Student: The target is a universal stress protein from a Nitrospirota bacterium, possibly one domain of it, and the binder is a 92-residue minibinder.
Target sequence: MQKILLATNGKESAKKAEEYAINLAAEKKQPLIIIYVRDSIWHRFSEEVDWLSTHRARRDFQKYIEDVIDAEEEAIFNRLKKILADKGVGFKMVTLYGDPAREIVRYAEDEGSDLIIIGDKDKKGLAKWFGSTSSRIAKRARCKVMVVK
Starting design: SSEFRKILNFLLKLIREFMEEAKSKDELEEVLKNINNAIEKLEKLKEEYKKKLEENDDDDDDDDLRRKIEILEESIEELRKMKKEVEERMKQ

A model of the two together, with the target as the first chain:
Amino acid sequence: MQKILLATNGKESAKKAEEYAINLAAEKKQPLIIIYVRDSIWHRFSEEVDWLSTHRARRDFQKYIEDVIDAEEEAIFNRLKKILADKGVGFKMVTLYGDPAREIVRYAEDEGSDLIIIGDKDKKGLAKWFGSTSSRIAKRARCKVMVVK
Amino acid sequence: SSEFRKILNFLLKLIREFMEEAKSKDELEEVLKNINNAIEKLEKLKEEYKKKLEENDDDDDDDDLRRKIEILEESIEELRKMKKEVEERMKQ
Repeated sequence: MQKILLATNGKESAKKAEEYAINLAAEKKQPLIIIYVRDSIWHRFSEEVDWLSTHRARRDFQKYIEDVIDAEEEAIFNRLKKILADKGVGFKMVTLYGDPAREIVRYAEDEGSDLIIIGDKDKKGLAKWFGSTSSRIAKRARCKVMVVK
Repeated sequence: SSEFRKILNFLLKLIREFMEEAKSKDELEEVLKNINNAIEKLEKLKEEYKKKLEENDDDDDDDDLRRKIEILEESIEELRKMKKEVEERMKQ
């Protein structure tokens, strides 16, 4: 069974990669692993709010952080779930924390993934290829990487 | 960055509500403590992002980091204004 990973941030630049990955998984009759990477700073803020002096303020701030991040992730998940259900594609949503390029490559290696599919941001000129998240993943990953523009 | 700005704006809102609810000198001292702690945390985060910017080349991550630094600077400035207001109220 081929393990196919889609890394998405849910933005417009990722939409073509999402479409490609879903169609490929449907064609191969294989499940799709969908990776969303949260910035590690919100994890740290969520755990280190004791600098707010009241329990109410700490609770409200922690909850707001969780709600904002959960809402963004949920919106991406719900949109993709509808498309995946329509095409009969099984999937698994994975949330990672940290630097996107590092965490995606690490997850792919740990799971023995065969293919990483990721979108590329609209960059101008060849110089931007070397610094993009997709470029860094393509350089570091041991498995195949498909960058969809 | 949208989430980043939303979260920082909510923090500022919480502290502003704390300021507006404070009536006693003890409550004002607690508000001032919260403001100072917030400034310290945001300054440390700003320095962390500046270091990341030095390590990266010119890519999309750099633009996002620069925007986050700008948002942090704006939030810190707002906190400094709040600090001044609390300090003036404590002199009365």
How does the starting design sit?

Tutor: First, a caution: the structures and the binding outcomes we discuss are all computed, not measured in a lab. In the predicted pose, two of the binder's helices do most of the work. On helix 1, I7 packs against the target's W42, F61, I65 and V68, while F10, L11 and L14 all reach F61. On helix 2, N34 hydrogen-bonds to S53, K41 and E48 form salt bridges with the target's E48 and R44, and L45 covers I41 and F45. Further along, D60 in a loop lies against K121, and K68 on helix 3 pairs with D39.

Student: Start with the mutant carrying E48N and Y49D. The binder's E48 has its salt bridge with the target's R44, and Y49 lies loosely near D39 and I41. What happens?

Tutor: This mutant is expected to reduce affinity. Neither N48 nor D49 keeps a steady target contact, and E30 loses its hydrogen bond to S53. A likely reason is that asparagine has no charge to pair with R44.

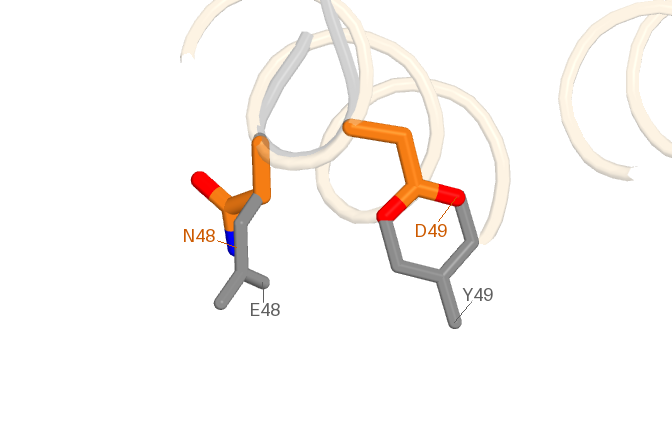
Close-up of E48N and Y49D, old side chains gray and new ones orange, with no target residue (blue in these views) close enough to be drawn. Here and below, any dashes link polar atoms that lie close in one sampled model; some don't hold up in repeat predictions, and the text doesn't count them.

Student: Next is F10K, E30I, N34D and K41Q. F10 touches the target's D60, F61 and Y64; E30 and N34 both hydrogen-bond to S53; K41 pairs with E48 and lies on W51.

Tutor: By the model, it is less likely to bind. K10 keeps only Y64, I30 just grazes S53, and Q41 stays on W51 without the salt bridge. D34 holds its hydrogen bonds to S53 and adds contact with L52. Isoleucine's side chain cannot hydrogen-bond, which may be part of the cost, but four mutations arrive together.

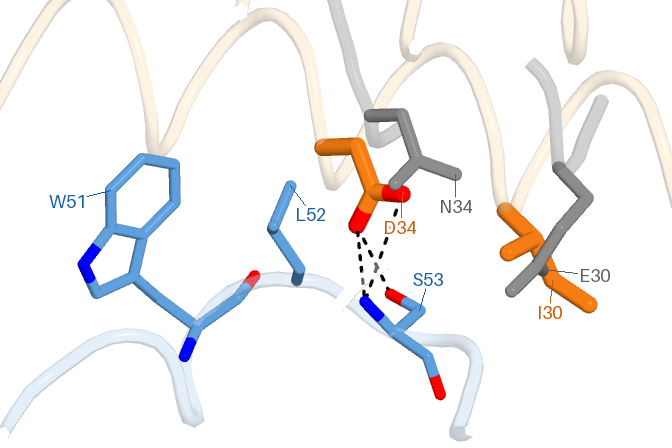
Close-up of N34D and E30I, with the target's W51, L52 and S53.

Student: What about E3N, F4Q, F10M and Y49L? E3 lies against V68 and E72, with its negative charge close to E72's. F4 packs on W42, F10 on D60, F61 and Y64, and Y49 is only loosely placed near D39 and I41.

Tutor: It ranks about level with the current lead, so the lead stays. N3 keeps both neighbors and hydrogen-bonds to E72, Q4 stays on W42, M10 keeps F61 and Y64, and L49 settles on I41. E30 loses its hydrogen bond to S53, so gains and losses may roughly cancel.

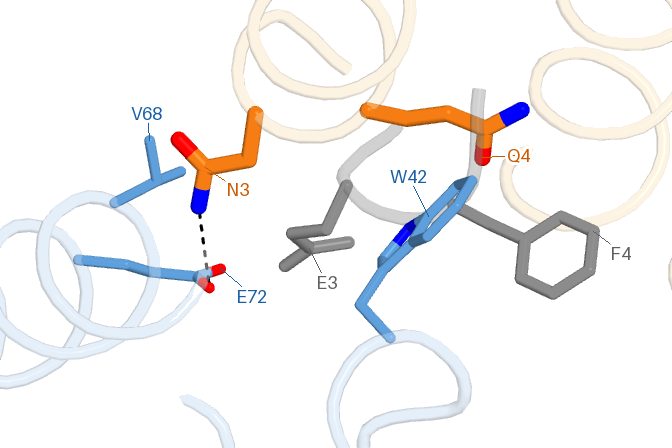
Close-up of E3N and F4Q, with the target's W42, V68 and E72.

Student: Now L45K, E48T and D59S. L45 packs on the target's I41 and F45, E48 pairs with R44, and D59 in the loop comes just within reach of K123.

Tutor: The predicted loss is large: this mutant ranks far lower. The model settles on no trustworthy pose, so there are no new contacts to read. One plausible cause is lysine's charge, a poor match for greasy I41 and F45.

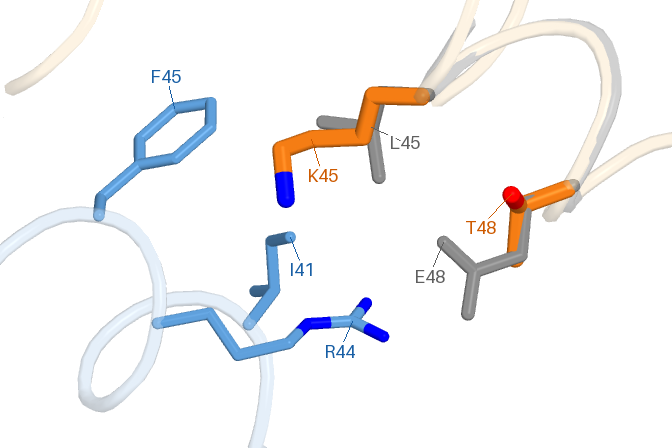
Close-up of L45K and E48T, the mutant laid onto the earlier design's pose, with the target's I41, R44 and F45.

Student: Then I7H with L45F. I7 sits among W42, F61, I65 and V68, and L45 is on I41 and F45.

Tutor: Reduced affinity is the expectation here. The binder shifts on the target. H7 keeps W42 and gains Y64, with a hydrogen bond, and I69, but it leaves F61, I65 and V68. F45 covers I41, R44 and the target's own F45. Histidine is more polar than isoleucine, which probably suits this oily patch less well.

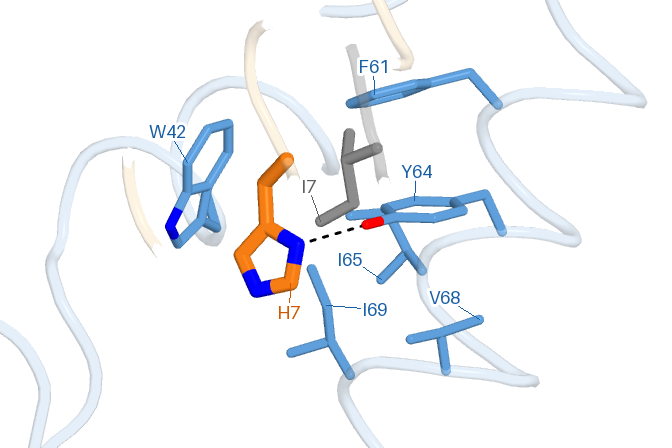
Close-up of I7H, with the target's W42, F61, Y64, I65, V68 and I69.

Student: Suppose position 7 stays greasy: I7L, A38I, L45F and D59L. I7 and L45 have the contacts you just described for the lead, A38 rests on W51, and D59 is near K123.

Tutor: This one also ranks lower. The predicted pose is too uncertain to interpret, so the contacts cannot say which of the four mutations hurts.

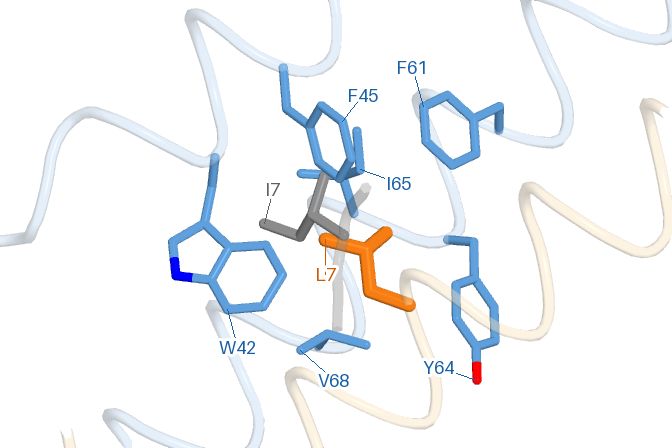
Close-up of I7L, with the target's W42, F45, F61, Y64, I65 and V68.

Student: And F10Y, L42V, Y49E and K68Y? F10 contacts D60, F61 and Y64; L42 and Y49 touch the target only lightly, at F45 and at D39 and I41; K68 has its salt bridge with D39.

Tutor: The model gives it a lower chance of binding. Y10 keeps F61 and Y64, V42 loses its light touch, E49 stays marginal near I41, and Y68 merely nears K128. The pose shifts, and E3 picks up a salt bridge with K11. Tyrosine cannot replace lysine's charge opposite D39, which may contribute.

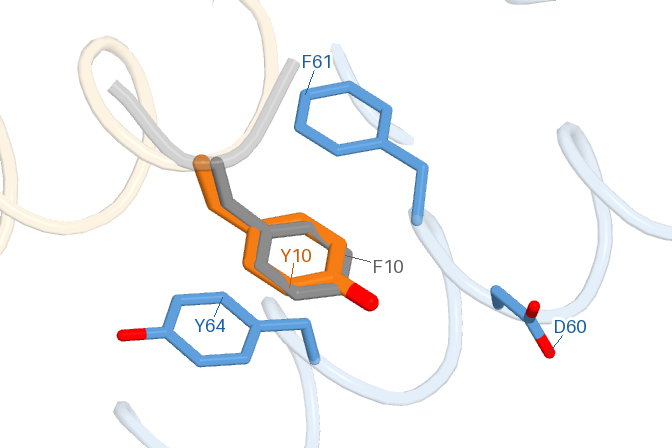
Close-up of F10Y, with the target's D60, F61 and Y64.

Student: Next, E3A, F10K, A38G and K41Q. E3 sits by V68 and like-charged E72, F10 on D60, F61 and Y64, A38 on W51, and K41 on W51 with its salt bridge to E48.

Tutor: This mutant is expected to enhance affinity and becomes the current lead. A3 and G38 make only light contact, and K10 keeps F61 and Y64. Q41 now packs on F45, E48 and W51 and hydrogen-bonds to E48 and W51. Those polar contacts may help, though no single mutation can be credited. F10K and K41Q also appear in the earlier lower-ranked mutant with E30I and N34D, so their effect seems to depend on their companions.

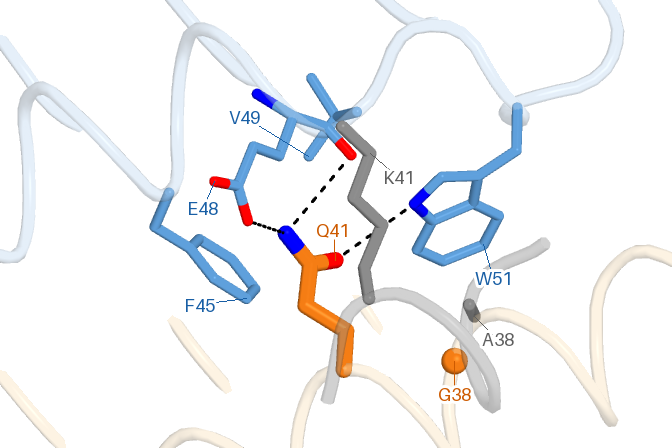
Close-up of K41Q and A38G, with the target's F45, E48, V49 and W51.

Student: On that lead, take L14I, K52R and D60E. L14 packs on F61, K52 has no steady contact, and D60 hydrogen-bonds to S13.

Tutor: It ranks higher again and is the new lead. I14 stays on F61. R52 forms a salt bridge with D39, despite R44's like charge nearby, and E60 forms one with K11, despite being near D39. The two new pairs of opposite charges are the likeliest help, but the three mutations are not separated.

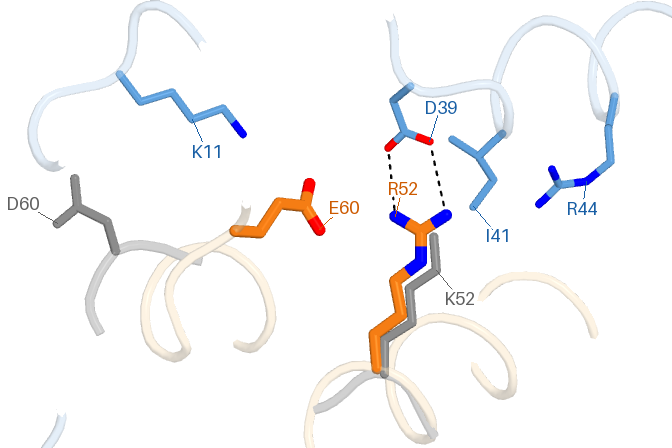
Close-up of D60E and K52R, the old binder laid onto the new pose, with the target's K11, D39, I41 and R44.

Student: How about F18L, E43K and D61E? F18 packs on A57, E43 touches nothing steadily, and D61 is at the edge of K121's reach.

Tutor: By the model, this is less likely to bind. L18 loses A57, K43 still finds no partner, and E61 only brushes K11. Leucine is smaller than phenylalanine, which may explain the lost contact, although I14 picks up A57 instead.

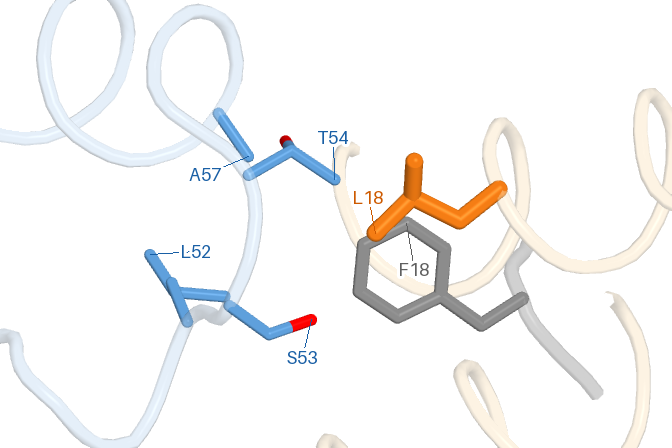
Close-up of F18L, with the target's L52, S53, T54 and A57.

Student: Then N37Q and D64E, where N37 lies on W51 and D64 has a salt bridge with K11.

Tutor: No real change is predicted, and the current lead stays. Q37 still packs on W51, while E64 only grazes K11. Swapping one amide for another probably matters little beside W51.

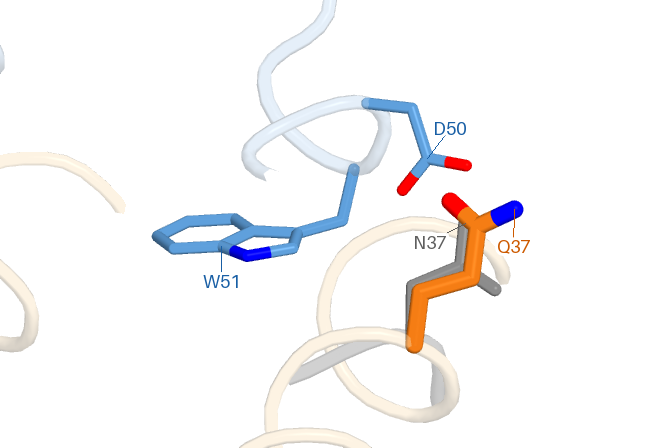
Close-up of N37Q, with the target's D50 and W51.

Student: Now L11N, D59N, E60D and D61E. L11 packs on W51 and F61. D59 hydrogen-bonds to N9 through its own backbone and also to T133. E60 pairs with K11, and D61 is near K121.

Tutor: It ranks far lower, and the model again finds no pose worth trusting. Asparagine puts a polar group where leucine faced two aromatic residues, a likely problem, but the loop mutations could share the blame.

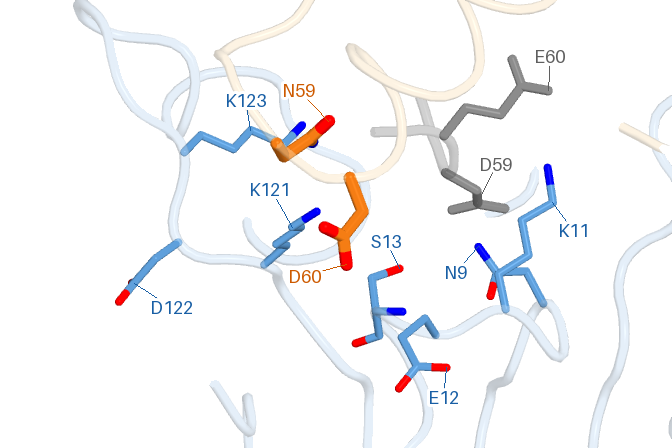
Close-up of E60D and D59N, the mutant laid onto the earlier design's pose, with the target's N9, K11, E12, S13, K121, D122 and K123.

Student: Try position 11 with an aromatic: L11F, F18Y, E30K and D62W. L11 is on W51 and F61, F18 on A57, E30 on S53, and D62 on nothing steady.

Tutor: The prediction is about equal, so the lead is kept. F11 spreads over F45, V49, W51 and F61, and Y18 contacts L52 and S53, with a hydrogen bond to S53. K30 has only a light touch on L52, and W62 has none. N37 and I15 both leave W51, which may offset the larger side chain's gains.

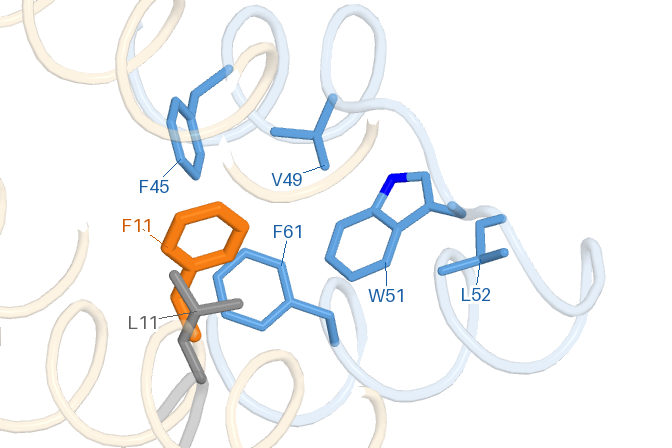
Close-up of L11F, with the target's F45, V49, W51, L52 and F61.

Student: Next, A3I, N34H and L45Y. A3 lightly touches V68 and E72, N34 packs on W51 and hydrogen-bonds to S53's backbone, and L45 covers I41 and F45.

Tutor: Lower affinity is expected. Yet I3 packs on W42, V68 and E72, H34 hydrogen-bonds to S53 and to W51's backbone, and Y45 hydrogen-bonds to E48 while leaving I41. Meanwhile I7 loses V68 and I69. The contacts do not clearly explain the drop.

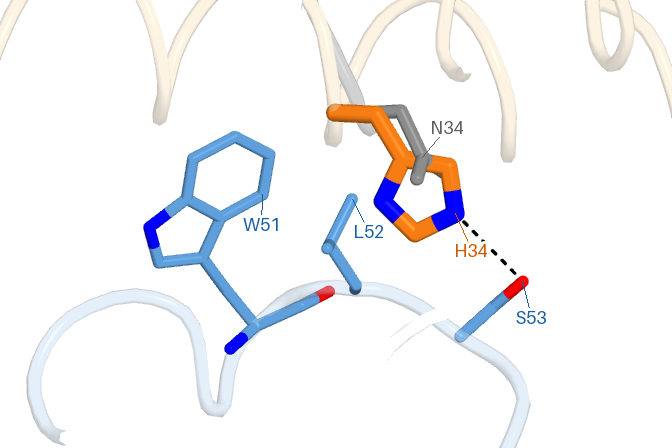
Close-up of N34H, with the target's W51, L52 and S53.

Student: What of L42F, R52L and L53F? L42 packs on F45, R52 holds its salt bridge with D39, and L53 touches nothing steadily.

Tutor: This mutant ranks lower too. F42 stays on F45, but neither L52 nor F53 has a steady contact, and the pose shifts. Leucine has no charge to pair with D39, a reasonable suspect.

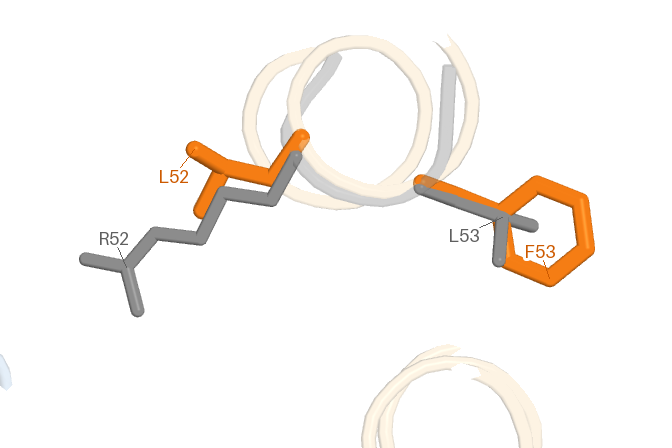
Close-up of R52L and L53F, the old binder laid onto the new pose, with no target residue close enough to be drawn.

Student: And F4I with E55I? F4 packs on W42, and E55 is loosely near K128.

Tutor: The model favors this one, which becomes the current lead. I4 remains on W42, where L45 now joins it, and K6 packs on V68. I55 has no steady contact. Isoleucine is smaller than phenylalanine but still greasy, which may suit W42, though E55I could contribute.

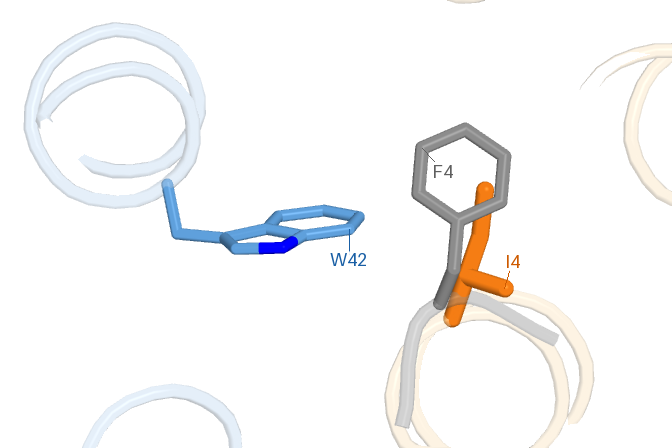
Close-up of F4I, with the target's W42.

Student: On this lead, consider G38R, R52H and D61L. G38 just touches W51, R52 pairs with D39, and D61 has no steady contact.

Tutor: A large drop is predicted. R38 packs on W51, but H52 and L61 find nothing steady. The pose shifts, F18 loses S53 and A57, and N34 loses its bond to S53's backbone. Histidine is a weaker candidate than arginine for holding a positive charge opposite D39, a possible factor among three.

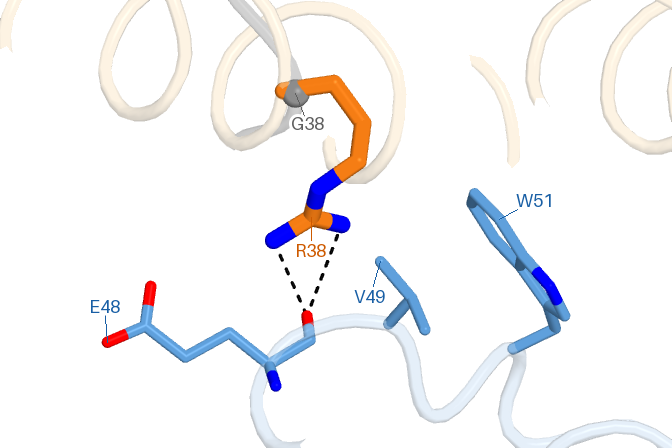
Close-up of G38R, the old binder laid onto the new pose, with the target's E48, V49 and W51.

Student: Then K10Y and N37M, with K10 on F61 and Y64 and N37 on W51.

Tutor: It ranks about the same, and the lead stands. Y10 and M37 keep those partners. K6 gains Y64, but the salt bridges from K44 to E48 and from E60 to K11 disappear. Both positions seem tolerant, perhaps because varied side chains can lie against these aromatics.

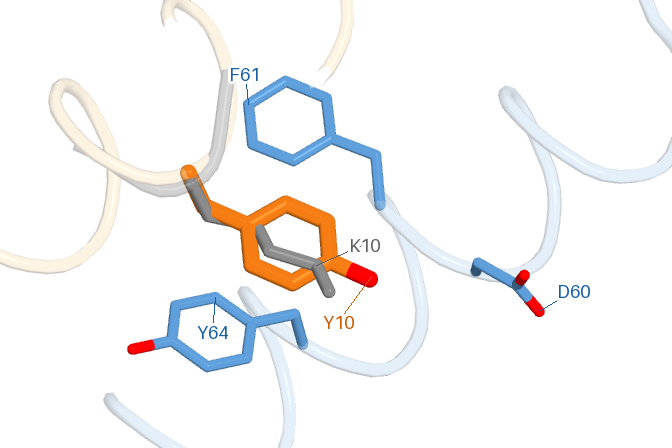
Close-up of K10Y, with the target's D60, F61 and Y64.

Student: So which design ends up on top?

Tutor: The lead made by F4I and E55I, which also carries E3A, F10K, L14I, A38G, K41Q, K52R and D60E. It is predicted to bind far better than the starting design.
Final design: SSAIRKILNKLLKIIREFMEEAKSKDELEEVLKNINNGIEQLEKLKEEYKKRLEINDDDEDDDDLRRKIEILEESIEELRKMKKEVEERMKQ

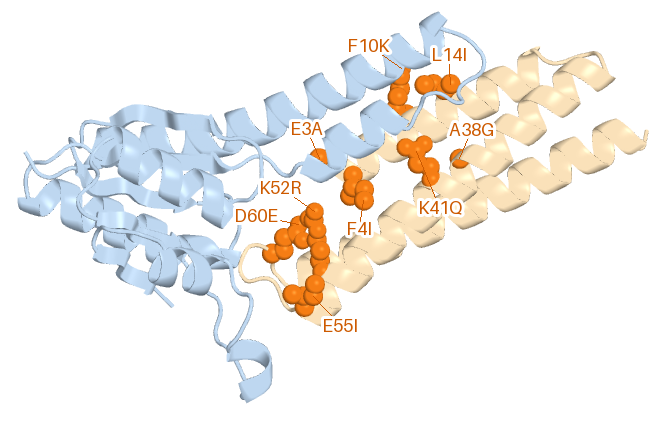
The whole final complex, target pale blue and binder pale orange, with side chains that differ from the start as orange spheres.

Student: What does this target want from a binder, then?

Tutor: The predictions favor a greasy face on helix 1: I4 on W42, I7 among W42, F61, I65 and V68, and L11 and I14 against F61. Position 11 accepts phenylalanine, but the mutant with asparagine there fares far worse. On helix 2, leucine at 45 suits I41, W42 and F45; every mutant replacing it with lysine, phenylalanine or tyrosine ranks lower, always alongside other mutations.

Polar and charged residues matter around that core. N34 is worth keeping for S53, Q41 for F45, E48 and W51, E48 for R44, and R52 for D39. In the loop, D59 bonds to N9 and T133, and E60 pairs with K11. Mutants that change 48, 52 or 59 all rank lower, apart from the favorable K52R, though none isolates the position.

Positions 10 and 37 look forgiving. Position 38 seems to prefer something small, since the mutants with isoleucine or arginine there do worse. What to avoid, as far as these predictions go, is polarity in the greasy core, loss of charge opposite R44 or D39, and bulk at 38. Because the mutations came in groups, each lesson is a lead to test singly.